Notebook: nanobody swaps against a DUF1376 domain-containing protein

Target, a bacterial DUF1376 domain-containing protein: MAKTPHIDIWMPLLIGDFRRDTYDMSPECGWMYLQLLIALWQNDGQISSAEDDLANICRATRAQWDRNKMKLSRLFYVGQGFWMHNGVREQLERAKRVSEARRVAGKISSEKRWGKKPDLRVIK
Starting nanobody, numbered like the target one by one along the chain shown: QVQLQESGGGLVQAGGSLRLSCAASGSTVSDYQMGWYRQAPGKQRELVAVINDRGTDYADSVKGRFTISRDNAKNTVYLQMDSLRPEDTAVYYCNAVPYVSPSNQYWGQGTQVTVSS

Here is the predicted structure of the unmutated complex.
Amino acid sequence: MAKTPHIDIWMPLLIGDFRRDTYDMSPECGWMYLQLLIALWQNDGQISSAEDDLANICRATRAQWDRNKMKLSRLFYVGQGFWMHNGVREQLERAKRVSEARRVAGKISSEKRWGKKPDLRVIK
Amino acid sequence: QVQLQESGGGLVQAGGSLRLSCAASGSTVSDYQMGWYRQAPGKQRELVAVINDRGTDYADSVKGRFTISRDNAKNTVYLQMDSLRPEDTAVYYCNAVPYVSPSNQYWGQGTQVTVSS
């Protein structure tokens, strides 16, 4: 299991992407979409493709899932056994890079203080 | 119900290129997520590339070398395979997942790609 800092506390949500992807959704469908994004974020970018599992992730009845699944499925990549989301995967990869950069910067600072600052980018 | 037929496989030397085609009939490819999987001898079938209404995605092992595309007018999906390596040797399968019932998946019969050194 890959550890990403803050994975249990917050998730990045790109407002423009979210609004574009949900503009034609009912509030029910939009909430279900958000639940799926959170589940993907917390499960390293993959969740079960079993429809009962997906409905449960969305906190939805099977009937609610059935009426919304077409719109939802268009926004995800469906693999054999898993659902994935390119935006969430990209944000997970970014979070891992930021976490590694902060770890390296802390190690450099603890080993010695340089007269010239290291060129490390810390993404907040 | 969609039927899928792959073509374009064959023997190619390492560093070479192939383009696979997946002709669909019985339904319109725009109603499906379309994809390519591959299965090497003794290995599990693995996702190679996927295309849907929002874009494309690739397995890490093929990023930058393979390109999935579709031509809705020809009802056909392609996999352009460049810089081929012996590790790419496998049976390649076309896959369709209908948006209206994403638990269903449809598969072609596969096309063999063999990359020699």
All structures and binding effects described here are computed predictions; none has been measured.

Round 1. The swap is P102L, in CDR3 of the binder. It is predicted to be strongly deleterious, so the starting design stays the current lead. Pro102 packs against Lys69, Ser73 and Trp83 of the target. With Leu102 the model gives no placement that can be trusted, so the new contacts are unknown. Leu is also hydrophobic, so lost greasiness does not explain the result; the different shape of the side chain may.

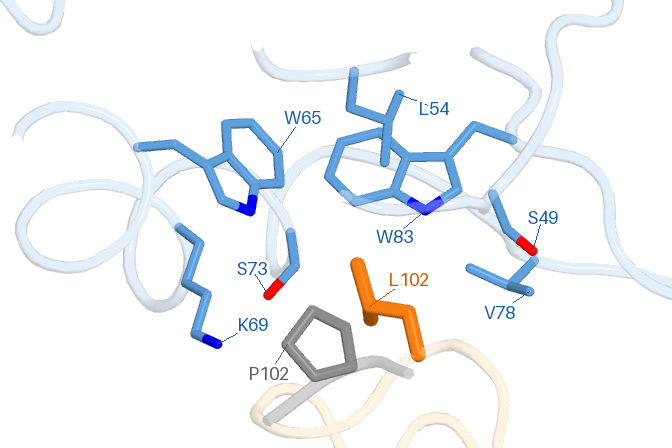
Close-up of P102L, with the old side chain in gray, the new one in orange and target residues, including Lys69, Ser73 and Trp83, in blue. Here and below, any dashes link polar atoms that lie close in one sampled model; the text follows the consensus of the predictions, so the two can differ.

Round 2. The swap is Y99L, also in CDR3. Against the current lead it is far inferior by the score, and it is dropped. Tyr99 packs on the target's Arg74, and its backbone hydrogen-bonds to Ser73. The pose of Leu99 is too uncertain to read. Leu is hydrophobic but has no aromatic ring, and losing the ring is a likely part of the cost.

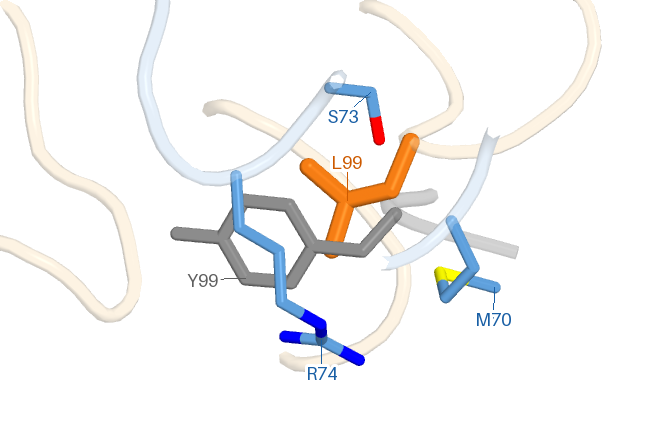
Close-up of Y99L, with target residues Met70, Ser73 and Arg74.

Round 3. Two CDR2 swaps are made together, V50G and T56I. The pair is predicted to be deleterious, and the current lead is unchanged. Val50 packs on the target's Tyr77, whereas Gly50, with no side chain to offer, hardly meets it. Thr56 gives a backbone hydrogen bond to Tyr77; Ile56 loses that and only grazes Asn86. Both changes weaken contact with Tyr77, which probably matters, but the round cannot say which swap costs more.

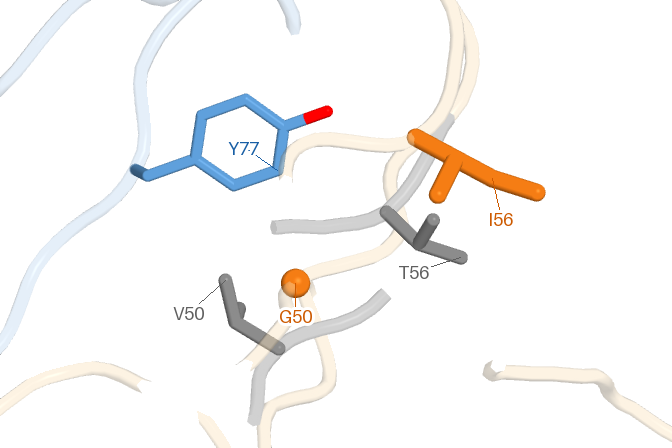
Close-up of V50G and T56I, with target residue Tyr77.

Round 4. Two CDR3 swaps are paired, Y99W and S103L. Together they are predicted to be strongly deleterious, and neither is kept. In the current lead, Tyr99 packs on Arg74 and bonds through its backbone to Ser73, while Ser103 touches Glu51 and hydrogen-bonds to it. Neither new side chain has a reliable position. Leu103 cannot make a side-chain hydrogen bond to Glu51, and Trp99 is bulkier than Tyr, so either could contribute; the pair does not separate them.

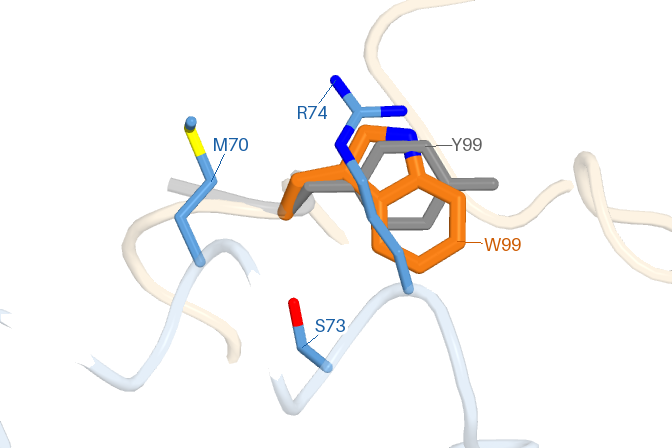
Close-up of Y99W, the variant laid onto the earlier design's pose, with target residues Met70, Ser73 and Arg74.

Round 5. Y99F and P102S are made together in CDR3. The combination is far inferior by the score, and the current lead stands. Phe99 keeps the aromatic ring and loses only the hydroxyl. Ser102 replaces Pro102, which packs on Lys69, Ser73 and Trp83, with something smaller and more polar. That loss of hydrophobic surface is a plausible reason, but neither residue is placed with confidence, and this round alone cannot assign the blame.

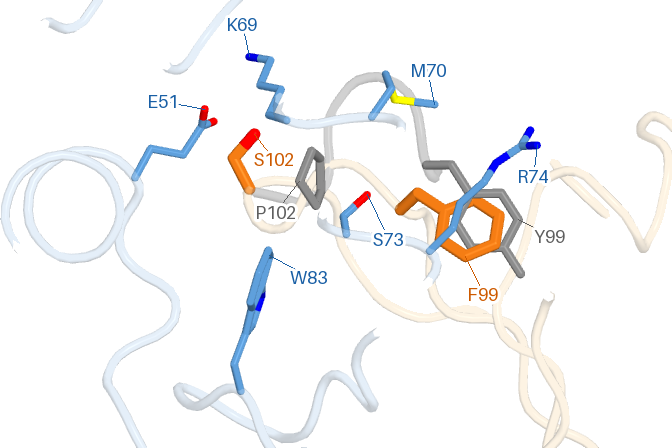
Close-up of Y99F and P102S, with target residues including Glu51, Lys69, Ser73, Arg74 and Trp83.

Round 6. The single swap S103R sits near the end of CDR3. It is predicted to be strongly deleterious and is not carried forward. Ser103 is a small polar residue that hydrogen-bonds to the target's Glu51 and packs against it. Arg carries the charge opposite to Glu51, so charge alone would suggest a gain. The model finds no dependable position for it, and its much greater size is a possible reason.

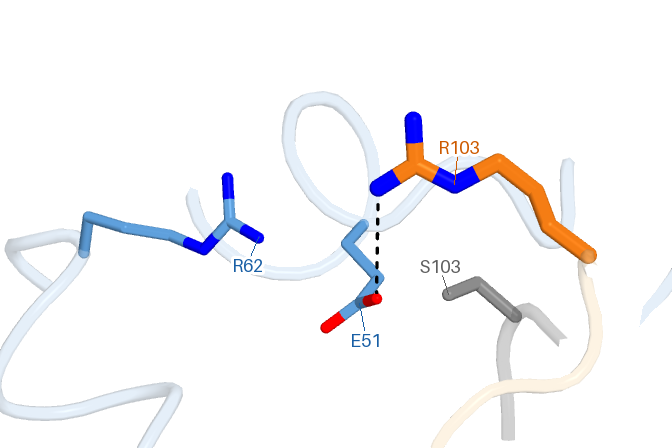
Close-up of S103R, with target residues Glu51 and Arg62.

Round 7. V29I and Q33N are introduced together in CDR1. They are predicted to be deleterious as a pair, leaving the current lead in place. Val29 has no steady contact with the target. Gln33 does more: it packs on Tyr77 and Val78, and its side chain hydrogen-bonds to the backbone of Val78. Asn has the same amide on a shorter side chain, so it may reach less well. Neither new residue is confidently placed, however, and the two effects are not separated.

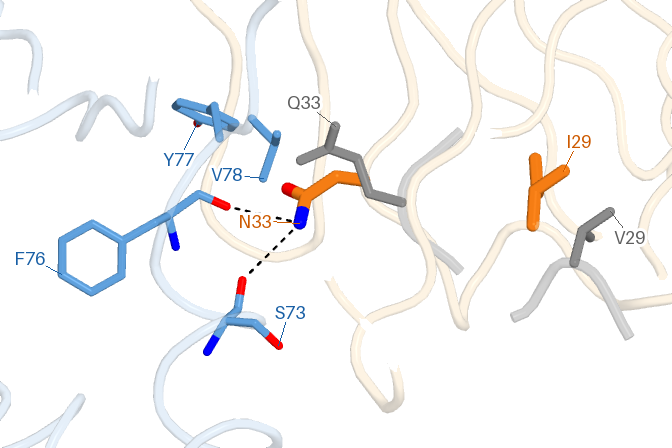
Close-up of V29I and Q33N, with target residues Ser73, Phe76, Tyr77 and Val78.

Round 8. The swap is D57Y, in CDR2. It is predicted to be beneficial and becomes part of the current lead. Asp57 packs on the target's Tyr77 and forms a salt bridge with Arg89. Tyr57 gives up the salt bridge but packs on Tyr77, Met84 and Arg89. Elsewhere, Leu47 gains packing on Gln80 and the Thr56 backbone now bonds to Asn86, while contacts from Val97, Gln105 and Trp107 fade. The broad aromatic side chain probably repays the lost charge pair.

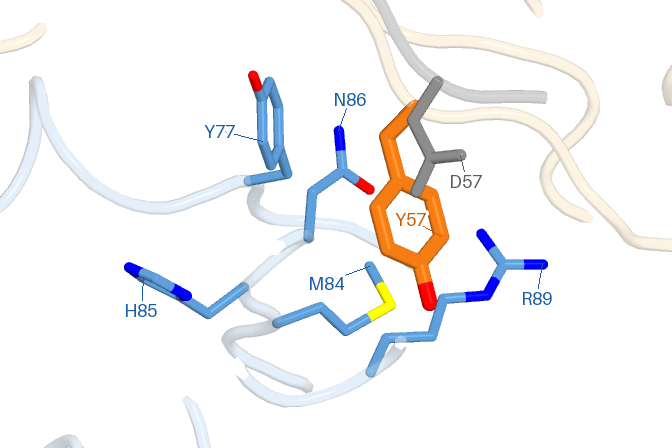
Close-up of D57Y, with target residues Tyr77, Met84, His85, Asn86 and Arg89.

Round 9. Y99F is tried alone, on the lead that now carries Tyr57. It is predicted to be neutral, and the current lead keeps Tyr99. Phe99 has the same contacts as Tyr99: packing on Arg74 and a backbone hydrogen bond to Ser73. Tyr57 also gains a hydrogen bond to Arg89, without a visible benefit in the ranking. The hydroxyl of Tyr99 therefore seems dispensable here, unlike the side chain as a whole.

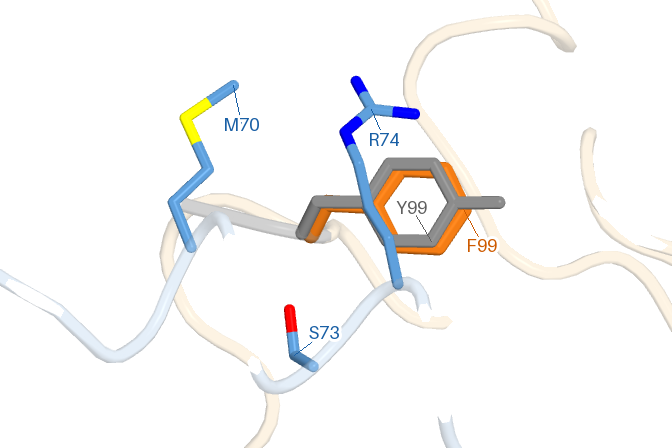
Close-up of Y99F, with target residues Met70, Ser73 and Arg74.

Round 10. D53S changes an acidic CDR2 residue to a small neutral one. The prediction is neutral, and Asp53 stays in the current lead. Asp53 forms a salt bridge with the target's Arg74; Ser53 has no charge and makes only faint contact with it. Losing an ion pair without a penalty suggests that this one adds little to the predicted binding.

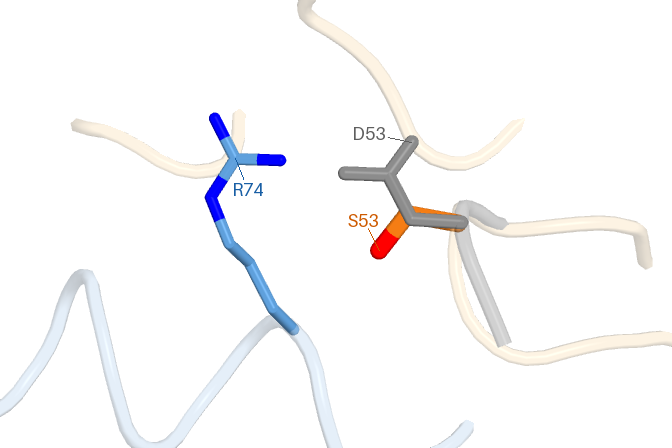
Close-up of D53S, with target residue Arg74.

Round 11. T56D returns to CDR2 position 56. It scores about level with the current lead, so Thr56 remains. The Thr56 backbone hydrogen-bonds to Asn86 of the target; with Asp56, the backbone bonds to both Tyr77 and Asn86. The extra bond brings no clear gain, and the contacts do not show what might offset it.

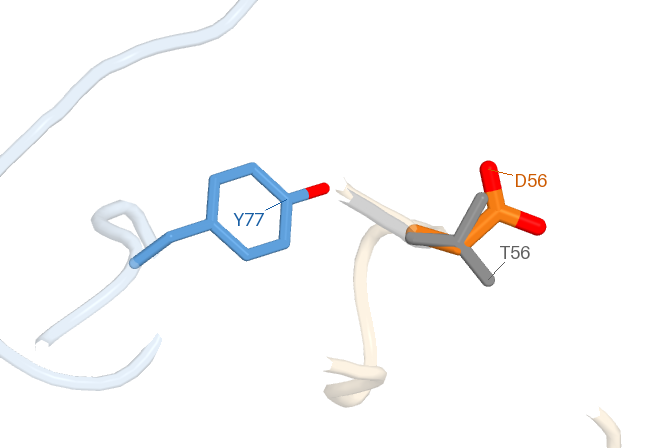
Close-up of T56D, with target residue Tyr77.

Round 12. T56G removes the side chain at the same position. It is predicted to be strongly beneficial, and Gly56 joins Tyr57 in the current lead. The backbone bond to Asn86 survives, as it needs no side chain. Nearby, Asn52 of the binder gains a side-chain hydrogen bond to the target's Tyr77. A likely reading is that the smaller residue lets CDR2 settle better, though the contacts alone hardly account for so large a gain.

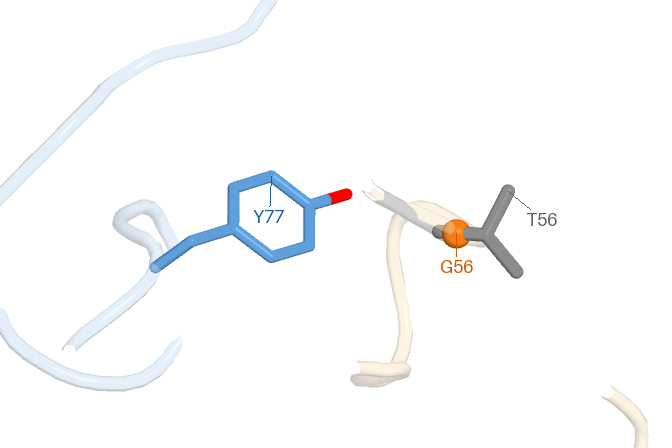
Close-up of T56G, with target residue Tyr77.

Round 13. Two CDR3 swaps are combined, Y99F and V100S. The pair is superior by the score, and both are carried forward. Phe99 keeps what Tyr99 has in this lead: packing on Ser73 and Arg74, and the backbone bond to Ser73. Val100 packs on Met70, while Ser100 only brushes Lys69 and Met70. In CDR1, Ser30 gains a backbone hydrogen bond to Arg74 and Asp31 a salt bridge with it. Y99F alone was neutral on an earlier lead, which hints that V100S matters, but V100S is never tested by itself.

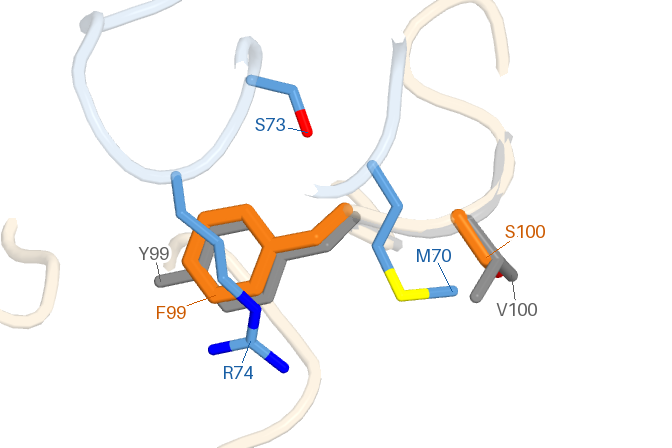
Close-up of Y99F and V100S, with target residues Met70, Ser73 and Arg74.

Round 14. F99E puts an acid where the current lead has an aromatic ring. It is predicted to be strongly deleterious, and Phe99 stays. Glu99 forms a salt bridge with Arg74, but the packing on Ser73 and Arg74 and the backbone bond to Ser73 are gone. The CDR1 contacts of Ser30 and Asp31 with Arg74 vanish too, as does Asn52's bond to the backbone of Arg74. New contacts from Tyr37 and Arg45 to Gln80 do not make up for this. One new charge pair appears to be a poor exchange for the ring.

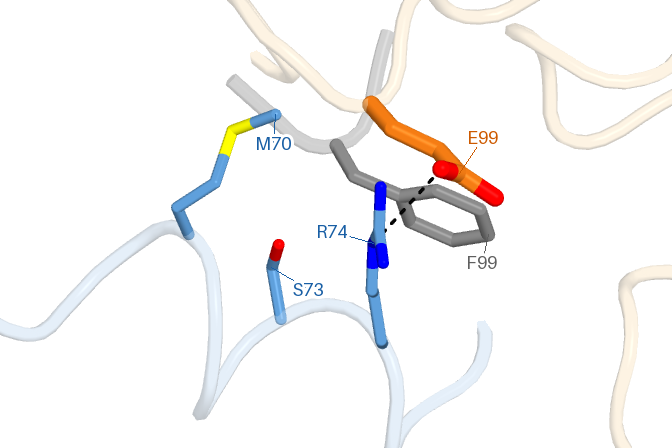
Close-up of F99E, with target residues Met70, Ser73 and Arg74.

Round 15. F99I keeps position 99 hydrophobic but not aromatic. It is inferior by the score, and the current lead is unchanged. Ile99 retains the backbone bond to Ser73 and packing on Arg74, but no longer packs on Ser73. Ser30 and Asp31 again lose their contacts with Arg74, and Gln33 no longer packs on Tyr77. Hydrophobicity without a flat ring seems insufficient here.

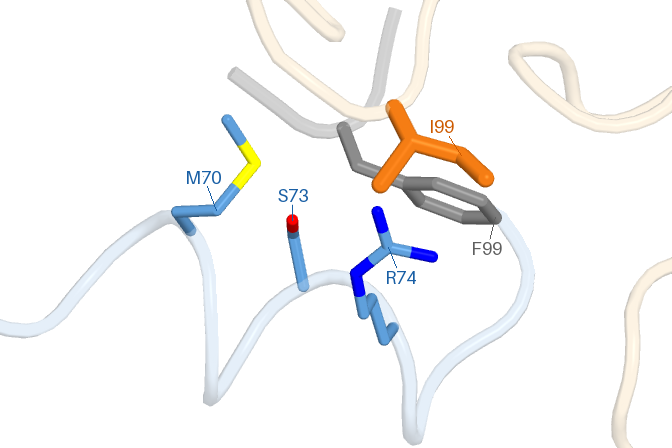
Close-up of F99I, with target residues Met70, Ser73 and Arg74.

Round 16. N52Q lengthens a CDR2 amide side chain. It is predicted to be deleterious and is set aside. Asn52 hydrogen-bonds to the backbones of Arg74 and Phe76 and to Tyr77, on which it also packs. Gln52 keeps all of this except the hydrogen bond to Tyr77. Ser30 and Asp31 lose Arg74, and Arg54 loses its packing on Leu75; a new bond from Tyr37 to the backbone of Gln80 does not compensate. The amide is the same, so the extra length is the likely problem.

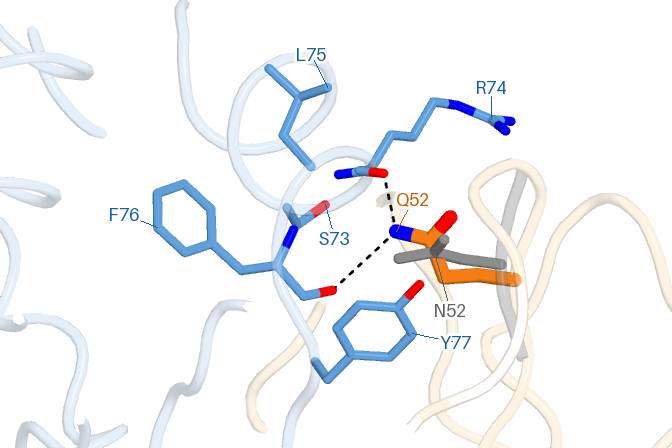
Close-up of N52Q, with target residues Ser73, Arg74, Leu75, Phe76 and Tyr77.

Round 17. N52D and Y57F are made together in CDR2. Their combined effect is predicted to be strongly deleterious, and neither is kept. Asp52 still packs on Tyr77 but loses every hydrogen bond that Asn52 makes. Phe57 still packs on Tyr77 and Arg89, trading Met84 for Asn86. The CDR1 contacts with Arg74 disappear, while Gln33 and Tyr37 pick up bonds to the backbones of Phe76 and Val78. Replacing the amide with an acid is a plausible cause, but the loss of Tyr57's hydroxyl is not ruled out.

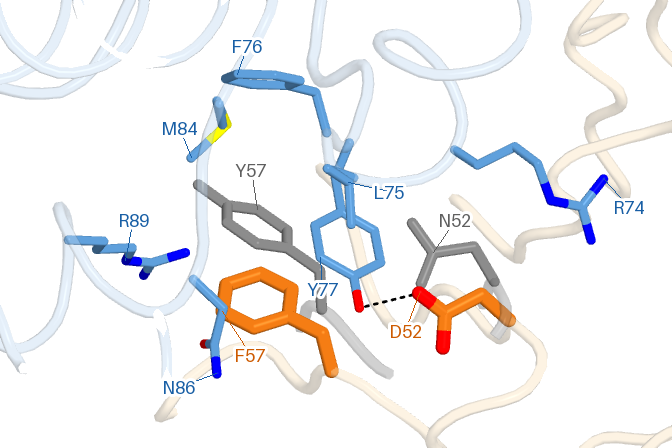
Close-up of N52D and Y57F, with target residues including Arg74, Phe76, Tyr77, Met84, Asn86 and Arg89.

Round 18. G55F places a large aromatic residue in CDR2. It is predicted to be deleterious, and Gly55 stays in the current lead. Gly55 gives a backbone hydrogen bond to Tyr77. Phe55 loses it and packs on Leu75 and Phe76 instead. Tyr37 and Leu47 gain contacts with Tyr77, but Leu47's backbone bond to Gln80 and both CDR1 contacts with Arg74 are lost. Added hydrophobic contact does not pay here, probably because so large a side chain disturbs its surroundings.

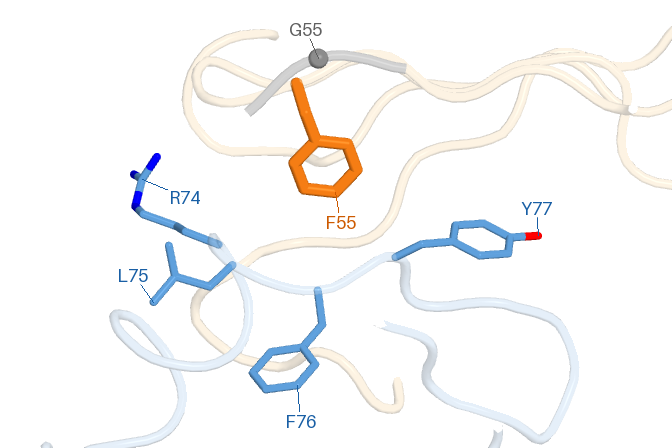
Close-up of G55F, with target residues Arg74, Leu75, Phe76 and Tyr77.

The best design overall is the lead from round 13, which carries T56G, D57Y, Y99F and V100S. It is predicted to be far superior to the starting nanobody.
Final nanobody: QVQLQESGGGLVQAGGSLRLSCAASGSTVSDYQMGWYRQAPGKQRELVAVINDRGGYYADSVKGRFTISRDNAKNTVYLQMDSLRPEDTAVYYCNAVPFSSPSNQYWGQGTQVTVSS

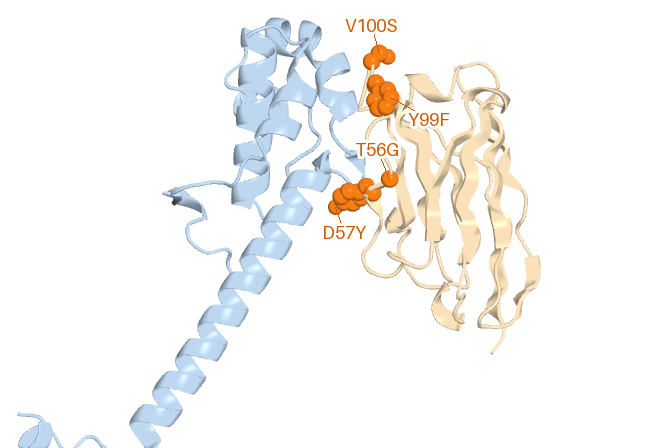
The whole final complex, with the target in pale blue, the binder in pale orange and the side chains that differ from the start as orange spheres.

What this target wants from a binder

The predictions favor a CDR2 that lies closely against Tyr77. Position 57 gains from a broad aromatic Tyr, which packs on Tyr77, Met84 and Arg89. Position 56 does best with Gly: Asp is no better than Thr, and Ile fails in a pair. Gly also suits position 55, where Phe is unfavorable. Position 52 calls for Asn, whose short amide bonds to Tyr77 and to the backbones of Arg74 and Phe76; Gln is worse, and Asp fails alongside Y57F.

In CDR3, position 99 needs an aromatic ring beside Ser73 and Arg74. Phe and Tyr score alike when compared directly, Leu, Ile and Glu all lose, and Trp is tested only in a failed pair. Pro102, near Ser73 and Trp83, and Ser103, at Glu51, are best left alone: every change tried there is strongly unfavorable, although P102S and S103L are seen only in pairs. Ser at position 100 looks acceptable and perhaps helpful.

In CDR1, Gln33 is worth keeping for its contacts with Tyr77 and Val78, though its one test is paired with V29I. Ser30 and Asp31 reach Arg74 in the final design, and every losing swap made on that design loses both contacts, so they may be a useful sign of a well-seated loop.

Charge deserves caution. Removing the Asp53 salt bridge with Arg74 costs nothing clear, trading Asp57's salt bridge for aromatic packing helps, and gaining one through Glu99 does not rescue the lost ring. For this surface, the predictions favor well-fitted aromatic and small residues over added charge or bulk.